Reading a nanobody interface on an ENL-like protein

The surface this nanobody covers is made mostly of loops, edged by short stretches of strand, and it mixes acidic side chains with glycines, prolines and a few larger hydrophobic residues. It belongs to protein ENL-like isoform X1 of Dendropsophus ebraccatus, and the sequence may represent just one domain.

Target: MHVLWLKAIQRVWWPLLSQVRPMWLLVATKYLLKITRRTTVEITLEVGHQAQLRKKPTSDGDTHNFTVFVRGPEQCDIEHFVEKVVFKLPDGYPKPKRVCREPPYKVEECACDDFILPIEVYFRNKEEPKKACFTYNLFLSIEGNPQVDNLRCEKLKFNNPTTEFRSKLLKAGGVISEP

Starting nanobody: QVQLVESGGGLVQAGGSLRLSCAVSGRTFNIRAMGWFRQAPGKEREFVATILVRFDITLYADSVKGRFTISRDTAKNMVFLQMNSLKIEDTALYYCAVAVRPSGRSPLSPSRYDYWGQGTQVTVSS

Every structure and outcome here reflects how a prediction model sees the interface, and none comes from an experiment. Residues are numbered sequentially along each chain, without an antibody scheme. Each mutant is compared with the parent sequence, meaning the best design so far, and all mutations are in the binder's three recognition loops, CDR1 to CDR3.

What happens when F55W and S103G are made together? The binder's Phe55, in CDR2, rests against the target's His64, Leu140 and Ser141, while Ser103, in CDR3, shares a backbone hydrogen bond with the target's Asp114.

Prediction: The pair is predicted to be harmless, with no real gain, so the parent sequence stays. Trp55 adds contact with the target's Thr63 and a hydrogen bond to its Cys112 backbone, and Gly103 bonds to Asp113 instead. Either both positions are tolerant or the effects cancel.

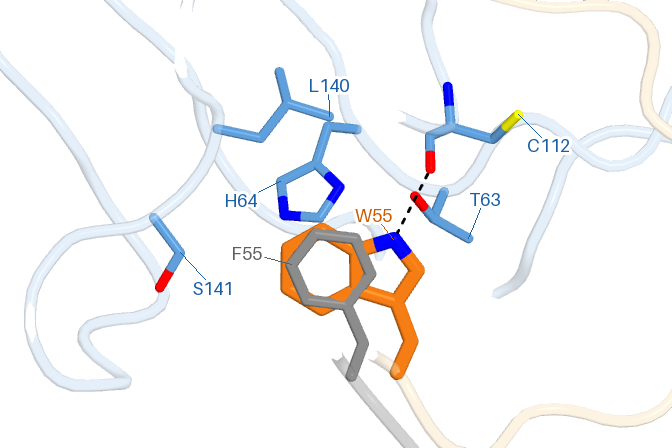
F55W is shown with the old side chain in gray, the new one in orange, and target residues Thr63, His64, Cys112, Leu140 and Ser141 in blue. Throughout, dashed lines are the polar contacts of just the one model drawn; the text goes by what most predictions agree on, which may be fewer bonds.

How does R105G fare? Arg105, in CDR3, lies against the target's Gly92.

Prediction: Computed binding goes down, and the mutation is dropped. Gly105 only grazes Gly92 and Cys112, and the binder's Leu108 loses contact with the target's Gly61. Removing the long side chain probably costs packing and loosens the loop.

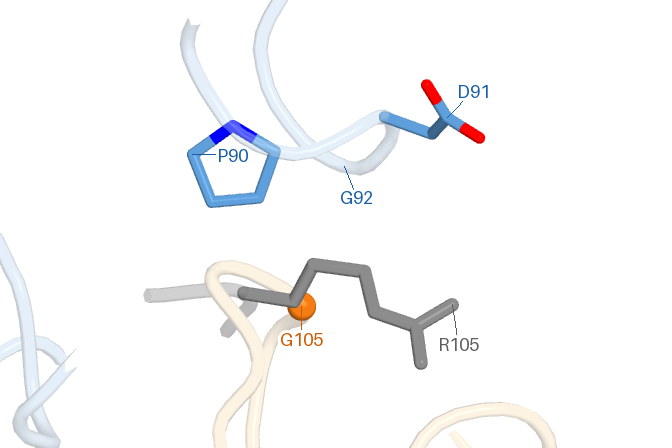
R105G is shown near the target's Pro90, Asp91 and Gly92.

What does L59P do? Leu59, at the edge of CDR2, covers the target's Pro57 and Gly61.

Prediction: Predicted affinity decreases sharply, and the binder can no longer be placed reliably. Proline lacks both leucine's reach and a backbone NH, so it may distort the binder as well as remove packing. Leucine stays.

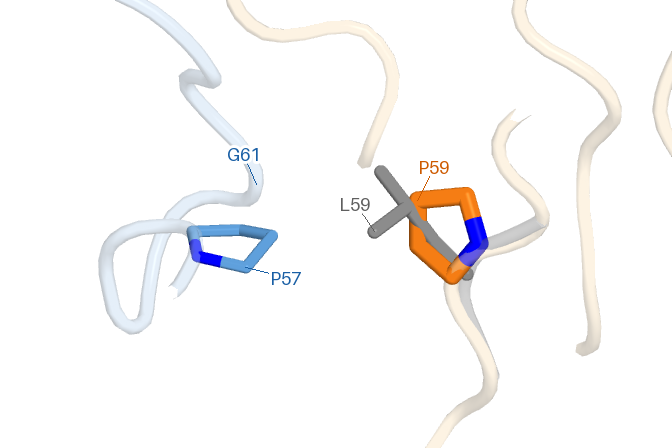
L59P is overlaid on the parent's pose beside the target's Pro57 and Gly61.

What about R105P, which puts a ring in place of the arginine lying on the target's Gly92?

Prediction: This is predicted to be very harmful, leaving no dependable pose, and it is discarded. Flexible glycine and rigid proline both fall short, which suggests that the arginine side chain itself matters.

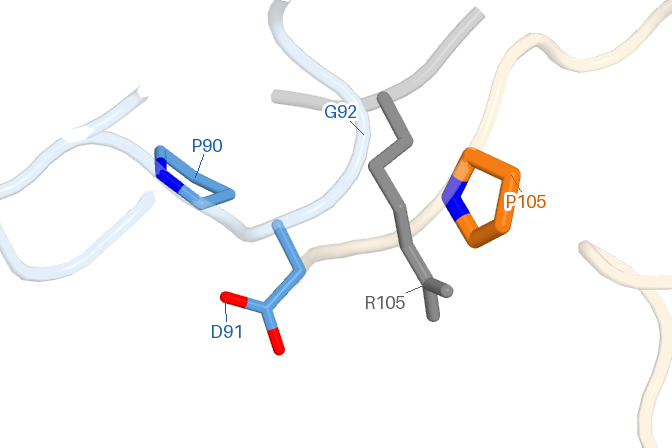
R105P is shown with the target's Pro90, Asp91 and Gly92.

What follows from L52A? Leu52, in CDR2, only brushes the target's Gly61, Thr63 and Cys112.

Prediction: Computed binding goes down steeply, and the binder's placement becomes uncertain. Such light contacts do not explain the loss, though leucine may support the surrounding loops. It is retained.

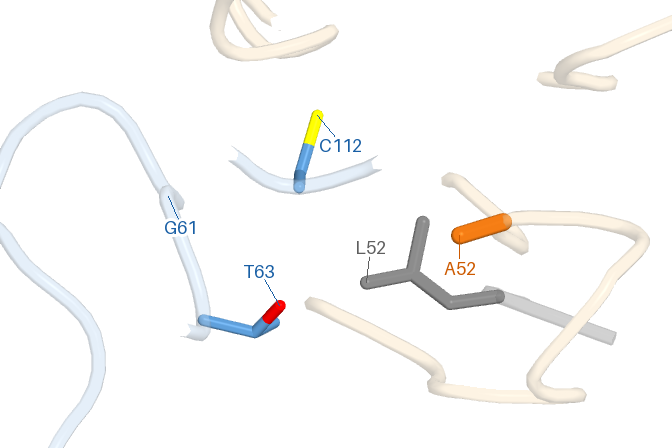
L52A is shown with the target's Gly61, Thr63 and Cys112.

How do P102W and G104S work together in CDR3? Pro102 just reaches the target's Asp113, Asp114 and Phe115, and the backbone of Gly104 hydrogen-bonds to the target's Tyr93.

Prediction: The pair is predicted to be harmful and is set aside. Trp102 packs against Pro90, Asp114 and Phe115, and Ser104 against Pro90 and Tyr93, each with a hydrogen bond to the target backbone. Yet the binder's Arg32 loses its packing on Asp113, as does Arg105 on Gly92. Added bulk may displace neighbors, though neither mutation can be singled out.

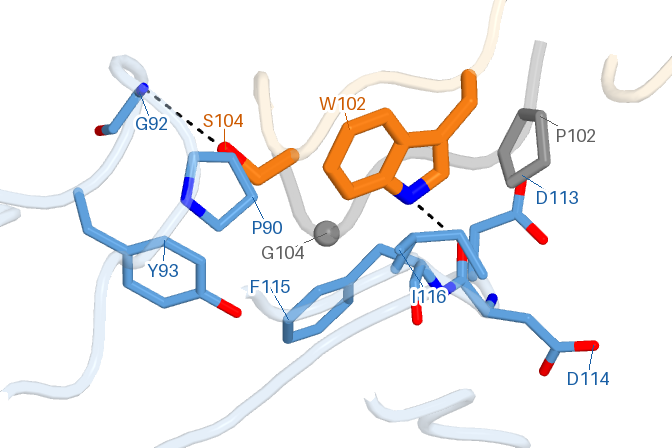
P102W and G104S are shown among the target's Pro90, Gly92, Tyr93, Asp113, Asp114 and Phe115.

What is the effect of L108Y? Leu108, in CDR3, sits against the target's Asp60 and Gly61.

Prediction: Predicted affinity increases greatly, and this mutant becomes the parent sequence. Tyr108 keeps both contacts and extends to Ser59. A flat ring plausibly suits this loop, where glycine leaves the backbone exposed. Elsewhere, the binder's Phe55 now meets Asp113, Pro102 meets Phe115, and Ser103 bonds to the backbone of Asp91.

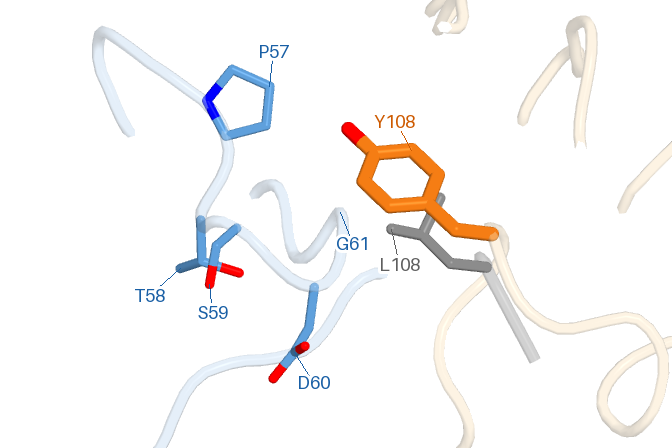
L108Y is shown along the target loop from Pro57 to Gly61.

Where does A33I lead? Ala33, in CDR1, has no consistent contact with the target.

Prediction: The mutation is predicted to be helpful and joins the parent sequence. Ile33 itself only skims the target's Cys112, but the binder's Leu52 now packs against that cysteine, and Arg105 gains a salt bridge to the target's Asp91. The larger side chain may act indirectly, by bracing the loops.

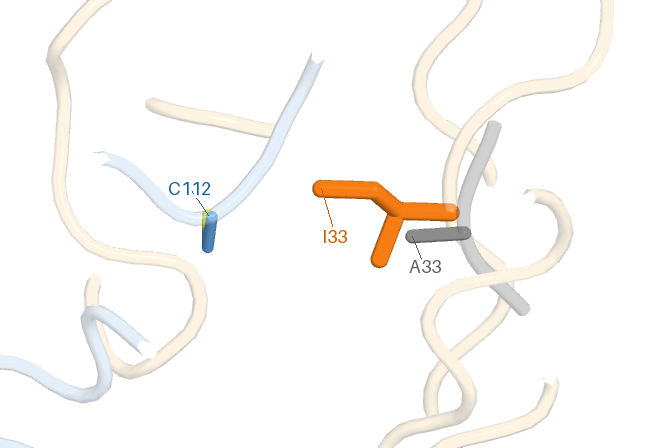
A33I is shown beside the target's Cys112.

How does I57H compare? Ile57, in CDR2, leans on the target's Thr63.

Prediction: Computed binding goes down, so isoleucine stays. His57 still touches Thr63, but the binder's Phe55 loses contact with Asp113. A branched hydrocarbon may fit against threonine's methyl group better than a polar ring does.

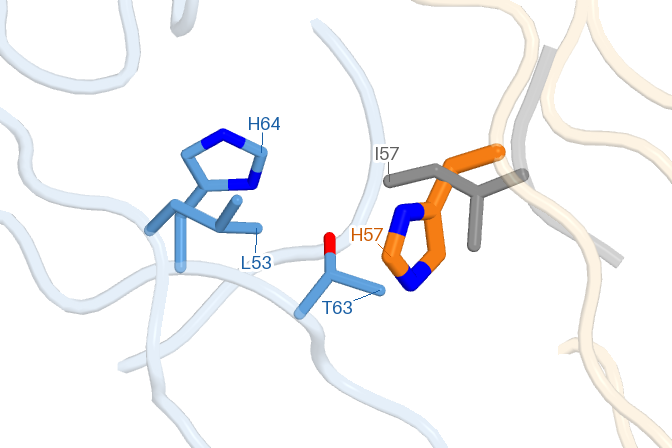
I57H is shown with the target's Leu53, Thr63 and His64.

What comes of combining L52F and F55Y? Leu52 now packs against the target's Thr63 and Cys112, and Phe55 against its His64, Asp113, Leu140 and Ser141.

Prediction: Predicted affinity decreases markedly, and neither mutation is kept. Phe52 touches the same partners as leucine. Tyr55 leaves His64 and Asp113, hydrogen-bonding to Asp114 and the backbone of Leu140 and Ser141, while the binder's Arg54 loses its packing on Asp114. Crowding at 52 or competition for Asp114 could be responsible. New hydrogen bonds do not guarantee a better prediction.

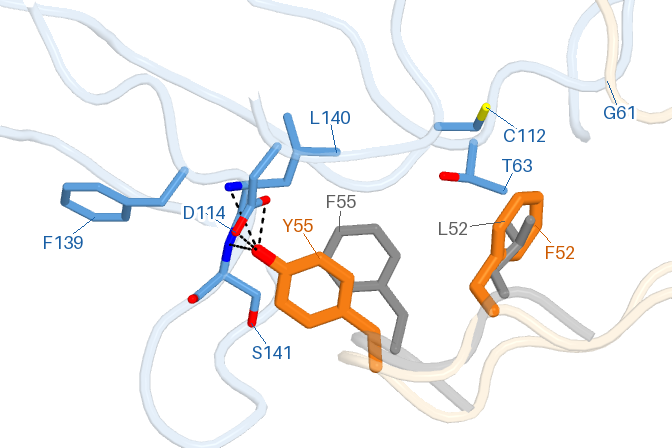
L52F and F55Y are shown with the target's Gly61, Thr63, Cys112, Asp114, Leu140 and Ser141.

What happens with S103V? Ser103 currently hydrogen-bonds to the backbone of the target's Asp91.

Prediction: Computed binding is essentially unchanged, as is the parent sequence. Val103 lightly touches Pro90, Gly92, Tyr93 and Phe115. The binder's Gly104 trades its backbone bond with Asp91 for bonds with Cys112 and Asp113, and Arg105 gains a salt bridge to Asp60, while Arg32 and Phe55 each lose an interaction. The gains and losses seem to balance.

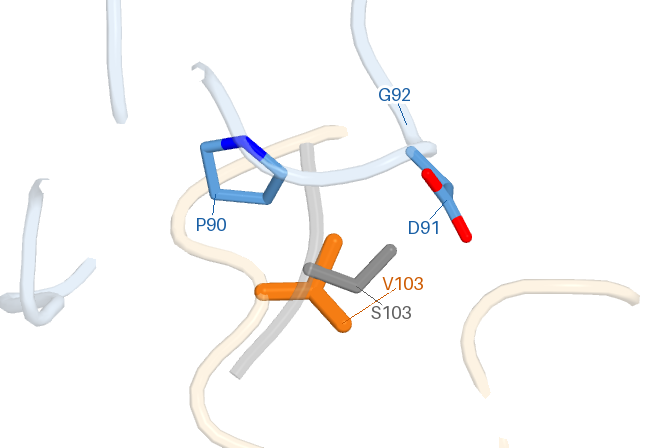
S103V is shown near the target's Pro90, Asp91 and Gly92.

And G104E? In the parent sequence, Gly104 pairs backbone to backbone with the target's Asp91.

Prediction: This mutation is predicted to be strongly harmful and is rejected. Glu104 packs against Pro90, Gly92 and Tyr93 and bonds to the Gly92 backbone, but the binder's Leu52 loses Cys112, and Arg32 and Arg54 rearrange on Asp113 and Asp114. A side chain here probably shifts the loop, and a negative charge may be unwelcome among aspartates.

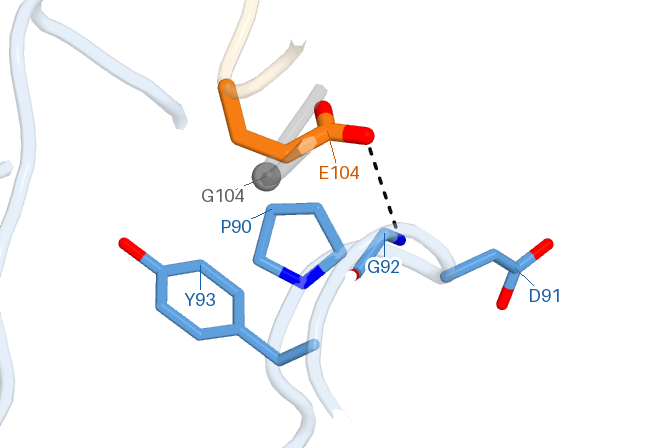
G104E is shown against the target loop from Pro90 to Tyr93.

What do F55T and S103L do as a pair? Phe55 contacts the target's His64, Asp113, Leu140 and Ser141, and Ser103 bonds to its Asp91 backbone.

Prediction: Predicted affinity increases, and both mutations enter the parent sequence. Thr55 makes only faint contact with His64, Leu140 and Ser141, as does Leu103 with Pro90 through Tyr93. The binder's Gly104 switches from Asp91 to Cys112 and Asp113, and Arg105 gains Asp60, while Arg54 loses its bond to Ser141 and Pro102 its packing on Phe115. S103V produced the same new bonds without improvement, so they do not fully explain this gain, and neither mutation can take the credit alone.

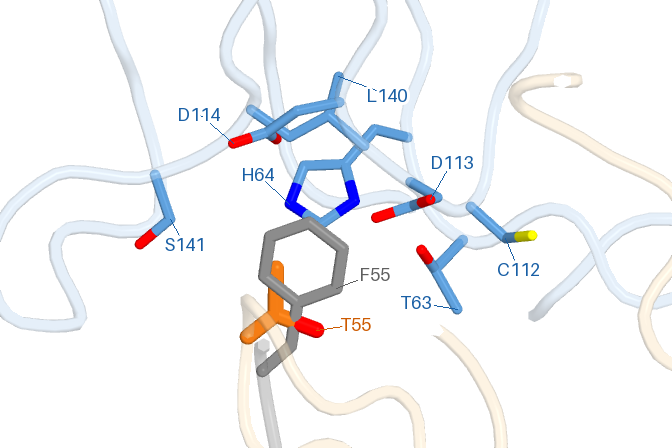
F55T is shown with the target's Thr63, His64, Asp113, Leu140 and Ser141.

How do R105W and P107S fare? Arg105 now forms salt bridges with the target's Asp60 and Asp62 and lies across Gly92 and Tyr93. Pro107, also in CDR3, nestles against the target's Gly61 and Cys112.

Prediction: Computed binding goes down a long way, and the pair is dropped. Trp105 retains only Gly92, Ser107 makes a backbone bond with Asp60, and the binder's Gly104 loses its bonds to Cys112 and Asp113. Losing the positive charge, proline's rigidity, or both probably unseats the loop.

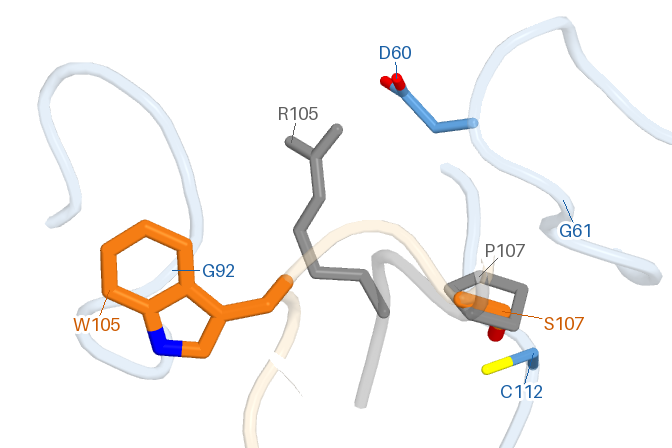
R105W and P107S are shown with the target's Asp60, Gly61, Gly92 and Cys112, the parent overlaid on the mutant's pose.

What does G104D bring, now that Gly104 pairs with the backbone of the target's Cys112 and Asp113?

Prediction: It is predicted to be very harmful, so glycine remains. Asp104 bonds to the Gly92 backbone instead, and the binder's Leu52 and Leu59 both lose Thr63. Every side chain tried at 104 ends up bonded to Gly92 in a lower-ranked mutant, suggesting that glycine's small size or backbone freedom matters.

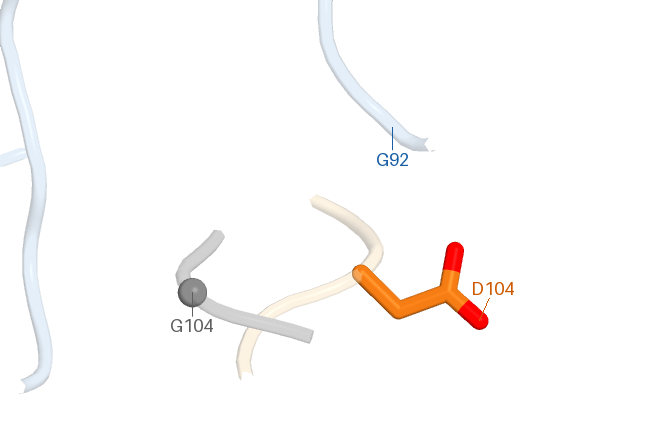
G104D is shown by the target's Gly92, with the parent overlaid on the mutant's pose.

What about R105I with P107F? These replace the arginine bridging the target's Asp60 and Asp62, and the proline seated on its Gly61 and Cys112.

Prediction: Predicted affinity decreases severely, no trustworthy pose emerges, and the mutant is discarded. Isoleucine cannot form salt bridges, and phenylalanine may be too large for proline's place, but the effects cannot be separated.

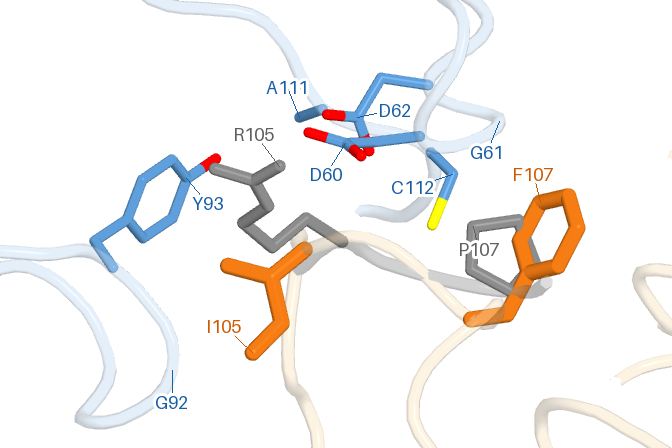
R105I and P107F are shown with the target's Asp60, Gly61, Asp62, Gly92, Tyr93 and Cys112.

What results from P107K and Y108E? Pro107 contacts the target's Gly61 and Cys112, while Tyr108 covers its Ser59, Asp60 and Gly61.

Prediction: The pair is predicted to be highly harmful, with no reliable placement, and is not kept. Two packing rings give way to flexible charged chains, and the glutamate may also be repelled by Asp60.

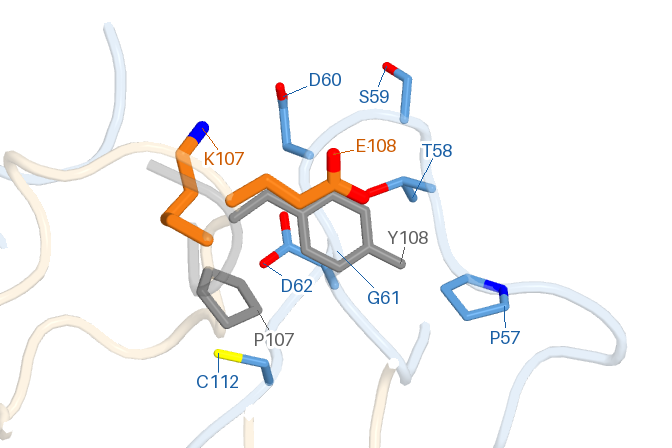
P107K and Y108E are overlaid on the parent's pose, near the target's Pro57 to Asp62 and Cys112.

The best design overall carries A33I, F55T, S103L and L108Y. Its computed binding is far better than that of the starting nanobody, and its interface is predicted with confidence.

Final nanobody: QVQLVESGGGLVQAGGSLRLSCAVSGRTFNIRIMGWFRQAPGKEREFVATILVRTDITLYADSVKGRFTISRDTAKNMVFLQMNSLKIEDTALYYCAVAVRPLGRSPYSPSRYDYWGQGTQVTVSS

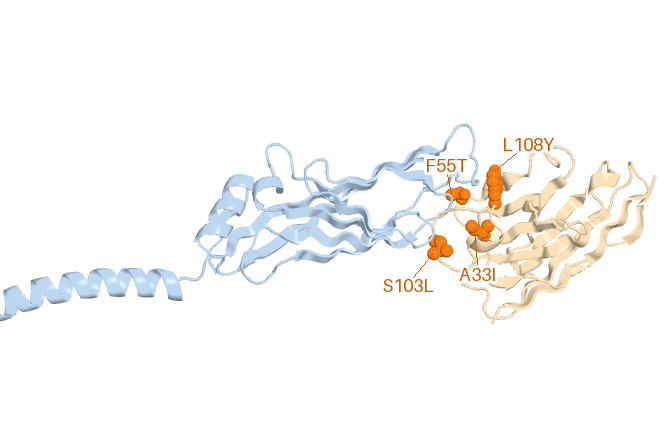
The final complex is shown with the target in pale blue, the binder in pale orange, and side chains that differ from the start as orange spheres.

For this target, the predictions favor positive charges facing its aspartates: the binder's Arg32 at Asp113, Arg54 at Asp114, and Arg105 at Asp60 and Asp62, although only Arg105 is tested by mutation. They also favor close packing around the target's Pro57 to Thr63 and Cys112, using aliphatic side chains at binder positions 52, 57 and 59, proline at 107 and tyrosine at 108, with Ile33 in support. Gly104 and Ser106 contribute backbone hydrogen bonds. Positions 55 and 103 are more forgiving, with threonine and leucine the best pairing tried.

The predictions disfavor replacing Arg105, adding a side chain at 104 (especially an acidic one), shrinking Leu52, or introducing histidine at 57 or proline at 59. Every mutant lacking Pro107 also ranks far lower, though each carries a second mutation. Extra contacts at one position are a poor guide when they cost neighboring residues theirs.